# Antibody variants against a Methanohalophilus cell surface protein

Target, a cell surface protein from Methanohalophilus (possibly one domain of it): MADTLTVDGSQGADYRSMQQAVNNATSGDTILVYPGNYTESVYINKKLTIISKSGNPADTIVNAAIISDRHHIETDDVFNVNADGVVISGFTSFFHSKSH

Starting antibody Fv, with heavy and light chains each numbered sequentially: VH: EVQLVQSGAEVKKPGSSVKVSCKASGGTFRNYAYSWVRQAPGQGLEWMGGITLSIDMINYAQKFQGRVTITADESTSTAYMELSSLRSEDTAVYYCARESDNTAKPLDSWGQGTLVTVSS VL: NFMLTQPHSVSESPGKTVTISCTRSSGSISDLNVNWYQQRPGSAPTTVIYRNTNRPSGVPDRFSGSIDSSSNSASLTISGLKTEDEADYYCQSAEADTGEAVFGGGTKLTVL

This is the structural model for those sequences.
């Protein structure tokens, strides 16, 4: 059975970051993200569904982390997908780092 | 081994500010969330706010919004909480607490507490 | 905004079982995890239950947590009570919209 893992910046969810949830998830799991303003780049290498709890992107904002060099993540994407069947929905994403 | 060591007790006058420090050892400082919880004499625990460094998020309890500022200095592995416009009702023990970065999160390590006394 | 309501105090004899309730005033108790903390006099709190039902390493299995969605409450149950269990106990959850952690008012457990 697929599990649901929860994310928020507070004390109540399973994880505080989406990357922690991805790292602990099994393929086919759902990651449910509570409202908040998150600064991270998320690297996804397994089939996951990553959705905001409200479904309203205005309350669930993700800013890309500063990317400092050699990996050349050229778009500074918040969600870096390297797997089939990944679903990402319900977020406002900002790509702001200017990697050197 | 994780330890959270807080700054010493303070006596403050009404209207002033206090800044309490919480130096963390063990683990990578940025990987953890740090909360500030206070306890007035004979009273329960009251969450004031917290900082989650891995996602650059700070949350404040609505009661303290505008009076509390939470910061961190990664170079010294130290979190800070500053409470302004102090009143006698702010007399309490102030705790910092830390969560694990790889499980669903209680506050699993607590500092020793810092007594702040606000008196005229 | 919600509150977590706990009884002010409970007492029971050594060897017996006590249950401490934690009732959520609005929103569902099941939306986010409930944690439980023990605080002995003069000490900082320690975790006895996290994520509704889990015990940290070192917490005796006589401590258990549960959720009752029908009464919108969480419970901490301590069986085989020992005098060392005499402490204040706090439940804690969070406001999903703000990320604000919320503590219950605390329960003083007396072991007679």
């Amino acid at each position: 059975m697929a599990d649901t893992l929860t994310v928020d910046g507070s004390q109540g969810a399973d994880y505080r970051s989406m990357q922690q949830a991805v790292n602990n998830a099994t393929s086919g799991d759902t990651i449910l993200v509570y409202p908040g303003n998150y600064t991270e780049s998320v690297y996804i290498n397994k089939k996951l569904t990553i959705i905001s709890k409200s479904g309203n992107p205005a309350d669930t904002i993700v800013n890309a982390a500063i990317i400092s060099d050699r990996h050349h993540i050229e778009t500074d994407d918040v969600f870096n997908v390297n797997a089939d069947g990944v679903v990402i929905s319900g977020f406002t994403s900002f790509f702001h780092s200017k990697s050197h | 081994e994780v330890q959270l060591v807080q700054s010493g007790a303070e006596v403050k006058k009404p209207g002033s500010s206090v800044k309490v420090s919480c130096k963390a050892s063990g683990g990578t400082f940025r990987n953890y969330a740090y909360s500030w919880v206070r306890q007035a004499p004979g009273q329960g625990l009251e969450w004031m706010g917290g900082i989650t460094l891995s996602i650059d998020m700070i949350n404040y309890a609505q009661k303290f919004q505008g009076r509390v500022t939470i910061t961190a200095d990664e170079s010294t592995s130290t979190a800070y909480m500053e409470l302004s416009s102090l009143r006698s009702e702010d007399t309490a023990v102030y705790y910092c607490a830390r969560e694990s970065d790889n499980t669903a999160k209680p506050l699993d390590s607590w500092g020793q507490g810092t007594l702040v006394t606000v008196s005229s | 905004n919600f509150m977590l309501t706990q009884p002010h105090s409970v007492s029971e004899s050594p060897g017996k079982t006590v249950t401490i309730s934690c009732t959520r005033s609005s929103g569902s108790i099941s939306d986010l995890n409930v944690n439980w903390y023990q605080q002995r006099p003069g000490s900082a709190p320690t975790t006895v239950i996290y994520r509704n039902t889990n015990r940290p390493s070192g917490v005796p299995d006589r401590f258990s947590g549960s959720i009752d969605s029908s009464s919108n409450s969480a419970s901490l149950t301590i069986s085989g009570l020992k005098t060392e269990d005499e402490a204040d106990y706090y439940c804690q959850s969070a406001e999903a919209d703000t990320g604000e952690a919320v503590f219950g008012g605390g329960t003083k457990l007396t072991v007679l």

All structures and effects on binding were predicted by a model, and none was measured.

Step 1. Heavy Asn102Phe replaced a CDR-H3 residue that only grazed target Gln20 and Asn24. Predicted binding showed a loss relative to the starting design, which remained the template. The variant could not be placed reliably on the target, and such faint contacts did not explain the loss.

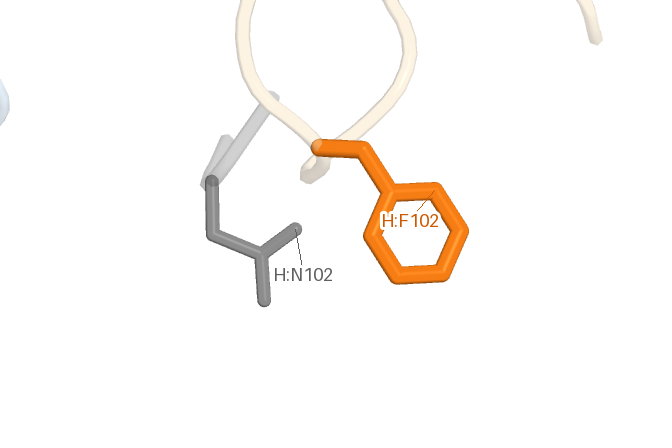
Heavy Asn102Phe laid onto the template's pose, with the old side chain gray and the new one orange; target residues, blue in close-ups, are too distant to appear here. The close-ups each come from a single predicted structure, whose polar contacts are dashed; the text counts only contacts that most of the models share.

Step 2. Heavy Ser35Gly removed a CDR-H1 hydroxyl that hydrogen-bonded to target Gln11. The mutation compromised predicted affinity and was dropped. No dependable complex emerged, but the missing bond or glycine's greater flexibility may have been responsible.

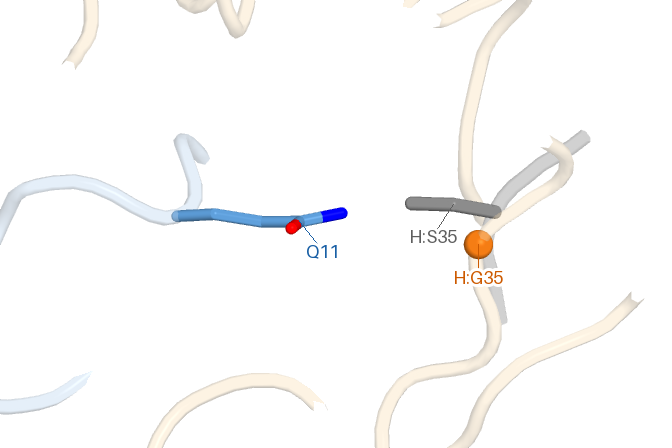
Heavy Ser35Gly with target Gln11.

Step 3. Light Leu32Tyr changed a CDR-L1 residue that rested against target Gly12, Ala13 and Tyr34. With tyrosine there, modelled binding went down, and leucine stayed. The variant's pose was uncertain; a long, rigid phenol side chain may have been too large for the space.

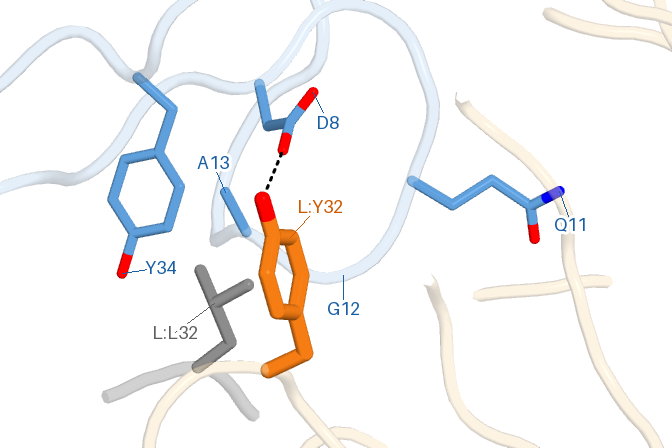
Light Leu32Tyr with target Asp8, Gln11, Gly12, Ala13 and Tyr34.

Step 4. Heavy Glu99Tyr replaced a CDR-H3 glutamate that lay against target Gln11 and Arg16, hydrogen-bonding to the first and forming a salt bridge with the second. The variant was predicted to be a worse binder and was set aside. Its contacts could not be assigned, but neutral tyrosine presumably gave up the charge pairing with the arginine while adding bulk.

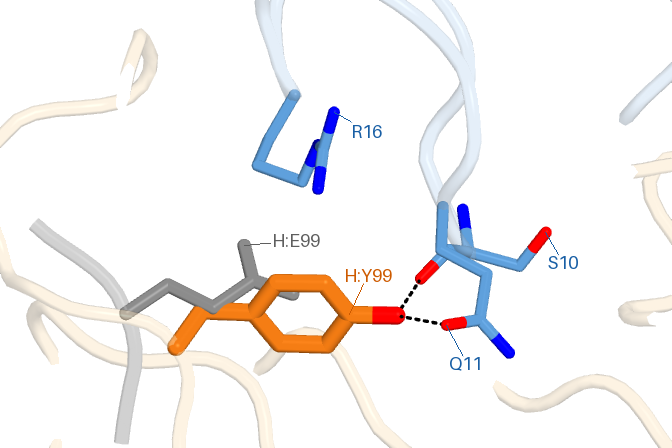
Heavy Glu99Tyr with target Ser10, Gln11 and Arg16.

Step 5. Light Asn33Asp altered a CDR-L1 residue that sat against target Gly12, bonded to that backbone through both its own backbone and its side chain, and hydrogen-bonded to target Asp14. The computed effect on binding was unfavorable, so asparagine was kept. No reliable pose was found. Aspartate lacks the amide's hydrogen-bond donor, and its charge probably repelled target Asp14.

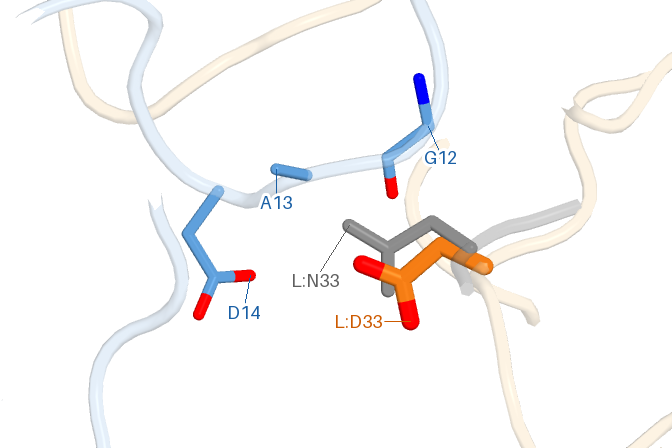
Light Asn33Asp laid onto the template's pose, with target Gly12, Ala13 and Asp14.

Step 6. Heavy Met57Trp enlarged a CDR-H2 residue that lay across target Gly9, Gly36, Asn37 and Tyr38. The result was a loss in predicted binding, and the template stood. The model did not settle on a complex; a rigid indole perhaps could not follow a surface that flexible methionine fitted.

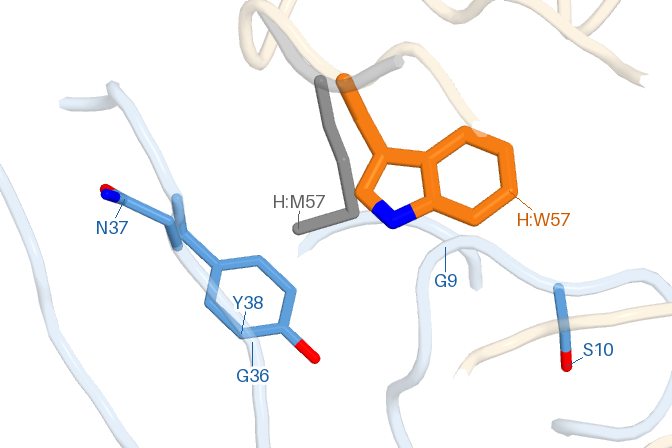
Heavy Met57Trp with target Gly9, Ser10, Gly36, Asn37 and Tyr38.

Step 7. Light Gly99Lys added a side chain in CDR-L3, where glycine had just brushed target Ser10. The mutation boosted predicted affinity and entered the template. Lysine packed against target Asp8 and Ser10, formed a salt bridge with Asp8 and hydrogen-bonded to the backbone of target Pro35. Elsewhere, light Asp31 gained a hydrogen bond to target Tyr34, heavy Met57 lost its packing with target Asn37 and Tyr38, and heavy Glu99 lost its bond to target Gln11. The gain probably came from a long, positive side chain reaching both a carboxylate and a backbone carbonyl.

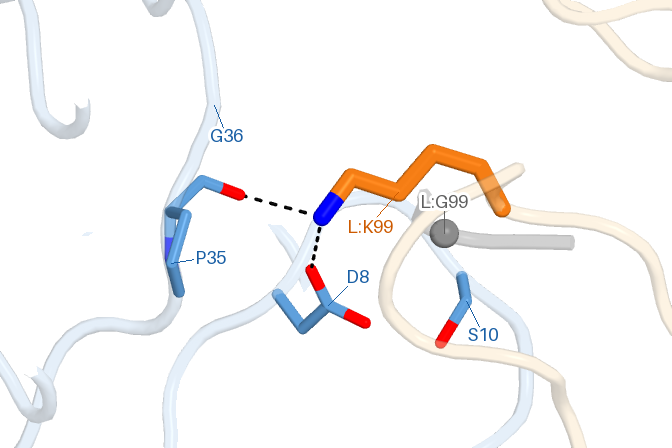
Light Gly99Lys with target Asp8, Ser10, Pro35 and Gly36.

Step 8. Heavy Pro106Val replaced a CDR-H3 proline in marginal contact with target Gln11. Modelled binding fell sharply, and proline was retained. No trustworthy pose remained. So small a contact did not account for the drop, which suggested that the ring helped shape the loop.

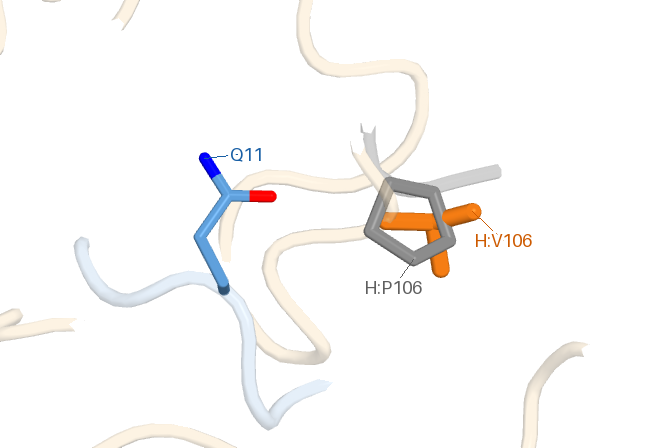
Heavy Pro106Val laid onto the template's pose, with target Gln11.

Step 9. Heavy Ala104Phe put a ring on a CDR-H3 residue that packed against target Asp14 and Tyr15. The variant was predicted to be a better binder and became the template. Phenylalanine kept both partners, while heavy Thr103 gained hydrogen bonds with target Asp14 and Arg16, and light Gln92 gained one to the backbone of target Gln11. The ring likely covered more of this surface than a methyl group could, and may have steadied the loop.

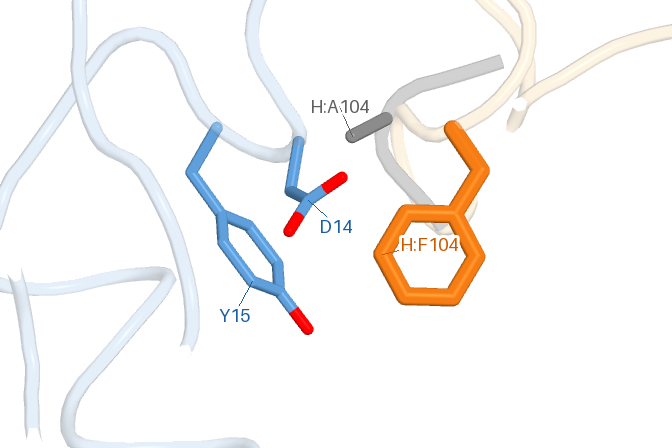
Heavy Ala104Phe with target Asp14 and Tyr15.

Step 10. Heavy Asn31Asp introduced a charge at a CDR-H1 position that scarcely reached target Gln20. The computed effect on binding was about neutral, and the template was unchanged. Aspartate made the same glancing contact, probably too peripheral for the charge to matter.

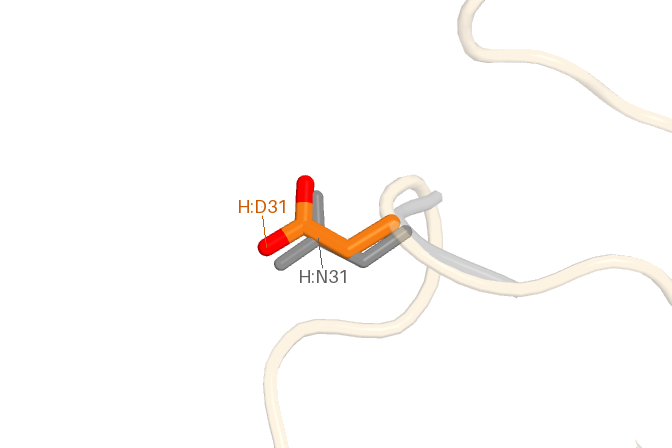
Heavy Asn31Asp, with no target residue near enough to be drawn.

Step 11. Light Asp31Pro replaced a CDR-L1 residue that hydrogen-bonded to target Tyr34 through both backbone and side chain. Predicted binding showed a large loss, and the mutation was discarded. Proline made neither bond and rested on target Thr6 instead. Heavy Thr103 lost its bonds with target Asp14 and Arg16, while heavy Thr52 came against that arginine. Losing the hold on target Tyr34 was a likely cause, perhaps compounded by proline's constrained backbone.

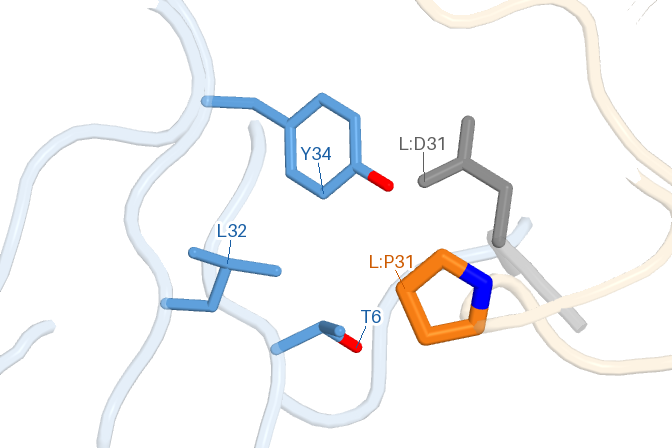
Light Asp31Pro, with the template laid onto the new pose and target Thr6, Leu32 and Tyr34 drawn.

Step 12. Heavy Phe104Tyr added a hydroxyl to the ring that lay against target Asp14 and Tyr15. The mutation raised predicted affinity and was carried forward. Tyrosine packed against target Tyr15 and Gln20, and its backbone hydrogen-bonded to target Arg16. New hydrogen bonds joined heavy Glu99 to target Gln20, the heavy Asn102 backbone to target Asn24, and light Arg51 to the target Asp14 backbone. Heavy Thr103 lost its bonds, and light Asn33 its packing with target Gly12. The hydroxyl had no evident bonding partner, so the benefit may have come from a reseating of CDR-H3 toward the target's helix.

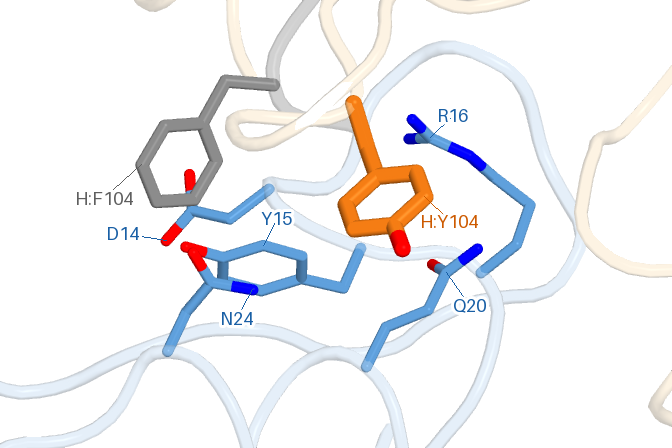
Heavy Phe104Tyr, with the template laid onto the new pose and target Asp14, Tyr15, Arg16, Gln20 and Asn24 drawn.

Step 13. Light Arg51Asn shortened a CDR-L2 residue that held target Asp14 by a salt bridge, packing and a hydrogen bond to its backbone. Modelled binding dropped steeply, so arginine stayed. Asparagine merely skimmed target Ala13. Heavy Ala33 and Thr52 picked up contacts with target Arg16, but CDR-H3 lost contacts with target Tyr15, Gln20 and Asn24. A short, neutral amide apparently could not supply arginine's reach or charge.

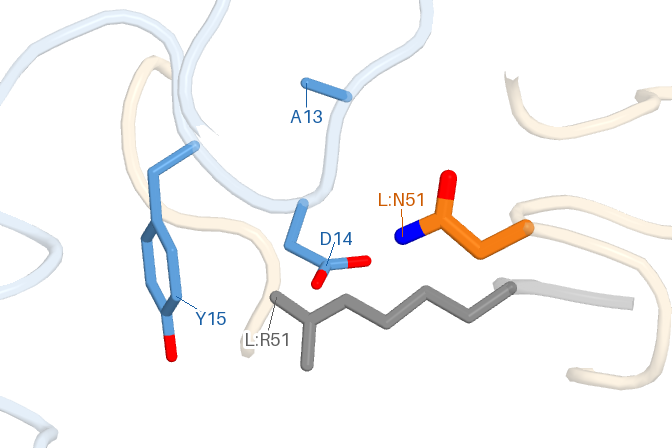
Light Arg51Asn with target Ala13, Asp14 and Tyr15.

Step 14. Light Ala94Leu enlarged a CDR-L3 residue in faint contact with target Ser10, Gln11 and Gly12. The variant was predicted to be a far worse binder and was not kept. It had no well-defined pose, possibly because leucine crowded a target loop that alanine had left room for.

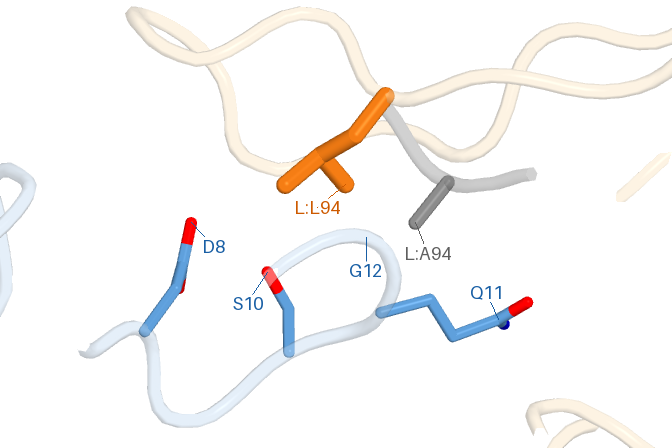
Light Ala94Leu with target Asp8, Ser10, Gln11 and Gly12.

Step 15. Light Asp31Leu put a hydrophobic residue in place of the aspartate whose backbone and side chain bonded to target Tyr34. The computed effect on binding was strongly unfavorable, and aspartate remained. Leucine kept only the backbone bond. Heavy Asn102 and Tyr104 lost contacts with target Asn24, Arg16 and Gln20, although heavy Thr52 gained packing against Arg16. Since proline and leucine both fared badly, the missing carboxylate was the likeliest shared cause.

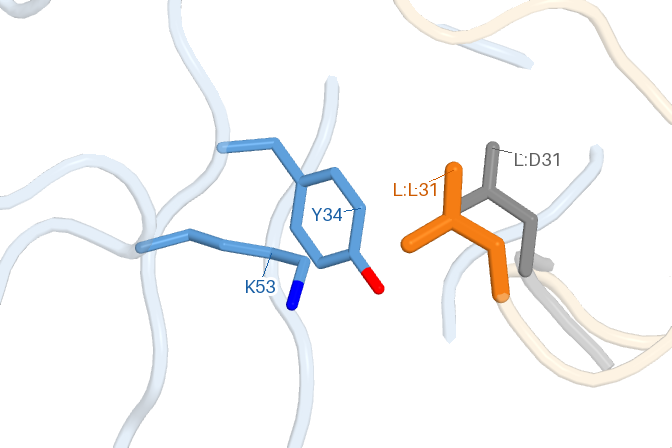
Light Asp31Leu with target Tyr34 and Lys53.

Step 16. Light Arg51Ala cut the arginine paired with target Asp14 back to a methyl group. The result was a large loss in predicted binding, and the template stood. Alanine made no consistent contact with the target. Heavy Ala33 and Thr52 again met target Arg16, while heavy Glu99 and Tyr104 lost their hold on target Gln20, and Tyr104 its bond to Arg16. Together with the asparagine variant, this suggested that the pairing with target Asp14 also helped keep the target aligned with CDR-H3.

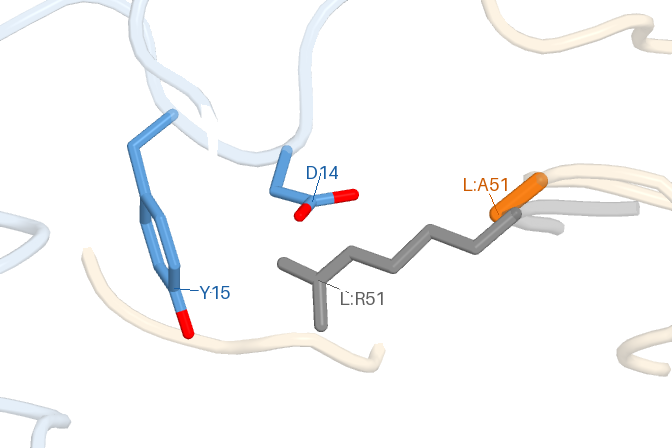
Light Arg51Ala with target Asp14 and Tyr15.

The best design came from step 12 and differed from the start by light Gly99Lys and heavy Ala104Tyr. It was predicted to bind far better than the start, with a confidently modelled interface.

Final design: VH: EVQLVQSGAEVKKPGSSVKVSCKASGGTFRNYAYSWVRQAPGQGLEWMGGITLSIDMINYAQKFQGRVTITADESTSTAYMELSSLRSEDTAVYYCARESDNTYKPLDSWGQGTLVTVSS VL: NFMLTQPHSVSESPGKTVTISCTRSSGSISDLNVNWYQQRPGSAPTTVIYRNTNRPSGVPDRFSGSIDSSSNSASLTISGLKTEDEADYYCQSAEADTKEAVFGGGTKLTVL

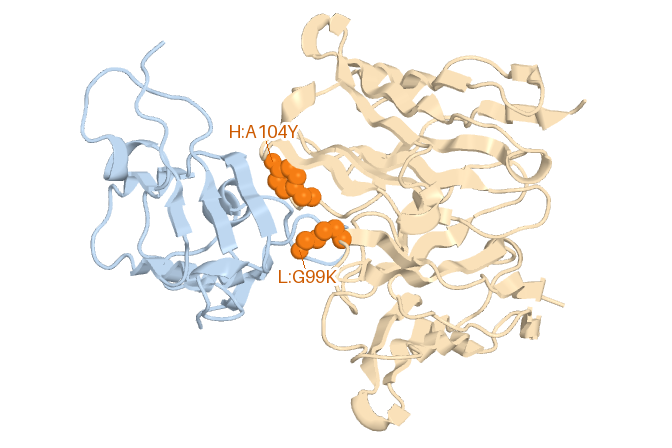
The whole final complex, with the target pale blue, the binder pale orange and the side chains from light Gly99Lys and heavy Ala104Tyr as orange spheres.

The predictions favored a binder that surrounded the target loop from Asp8 to Ser17 and matched its charges: light Lys99 for target Asp8, light Arg51 for target Asp14 and heavy Glu99 for target Arg16. They favored an aromatic ring at heavy 104, tyrosine over phenylalanine, beside target Tyr15. Among polar contacts, they preferred a carboxylate at light 31 for target Tyr34 and a neutral amide at light 33 for target Gly12 and Asp14. Serine was preferred to glycine at heavy 35, although its bond to target Gln11 was absent from the final model. Heavy Ile55 paired with the target strand at Thr39, and heavy Leu107 packed against target Gln11, but neither was varied.

The predictions disfavored removing the charge at light 31, light 51 or heavy 99, placing an acid at light 33, and exchanging heavy Pro106 for valine. They also went against the bulkier residues tried at light 32, light 94, heavy 57 and heavy 102. Added size was favored only at light 99 and heavy 104, where the target appeared to offer both room and a suitable partner.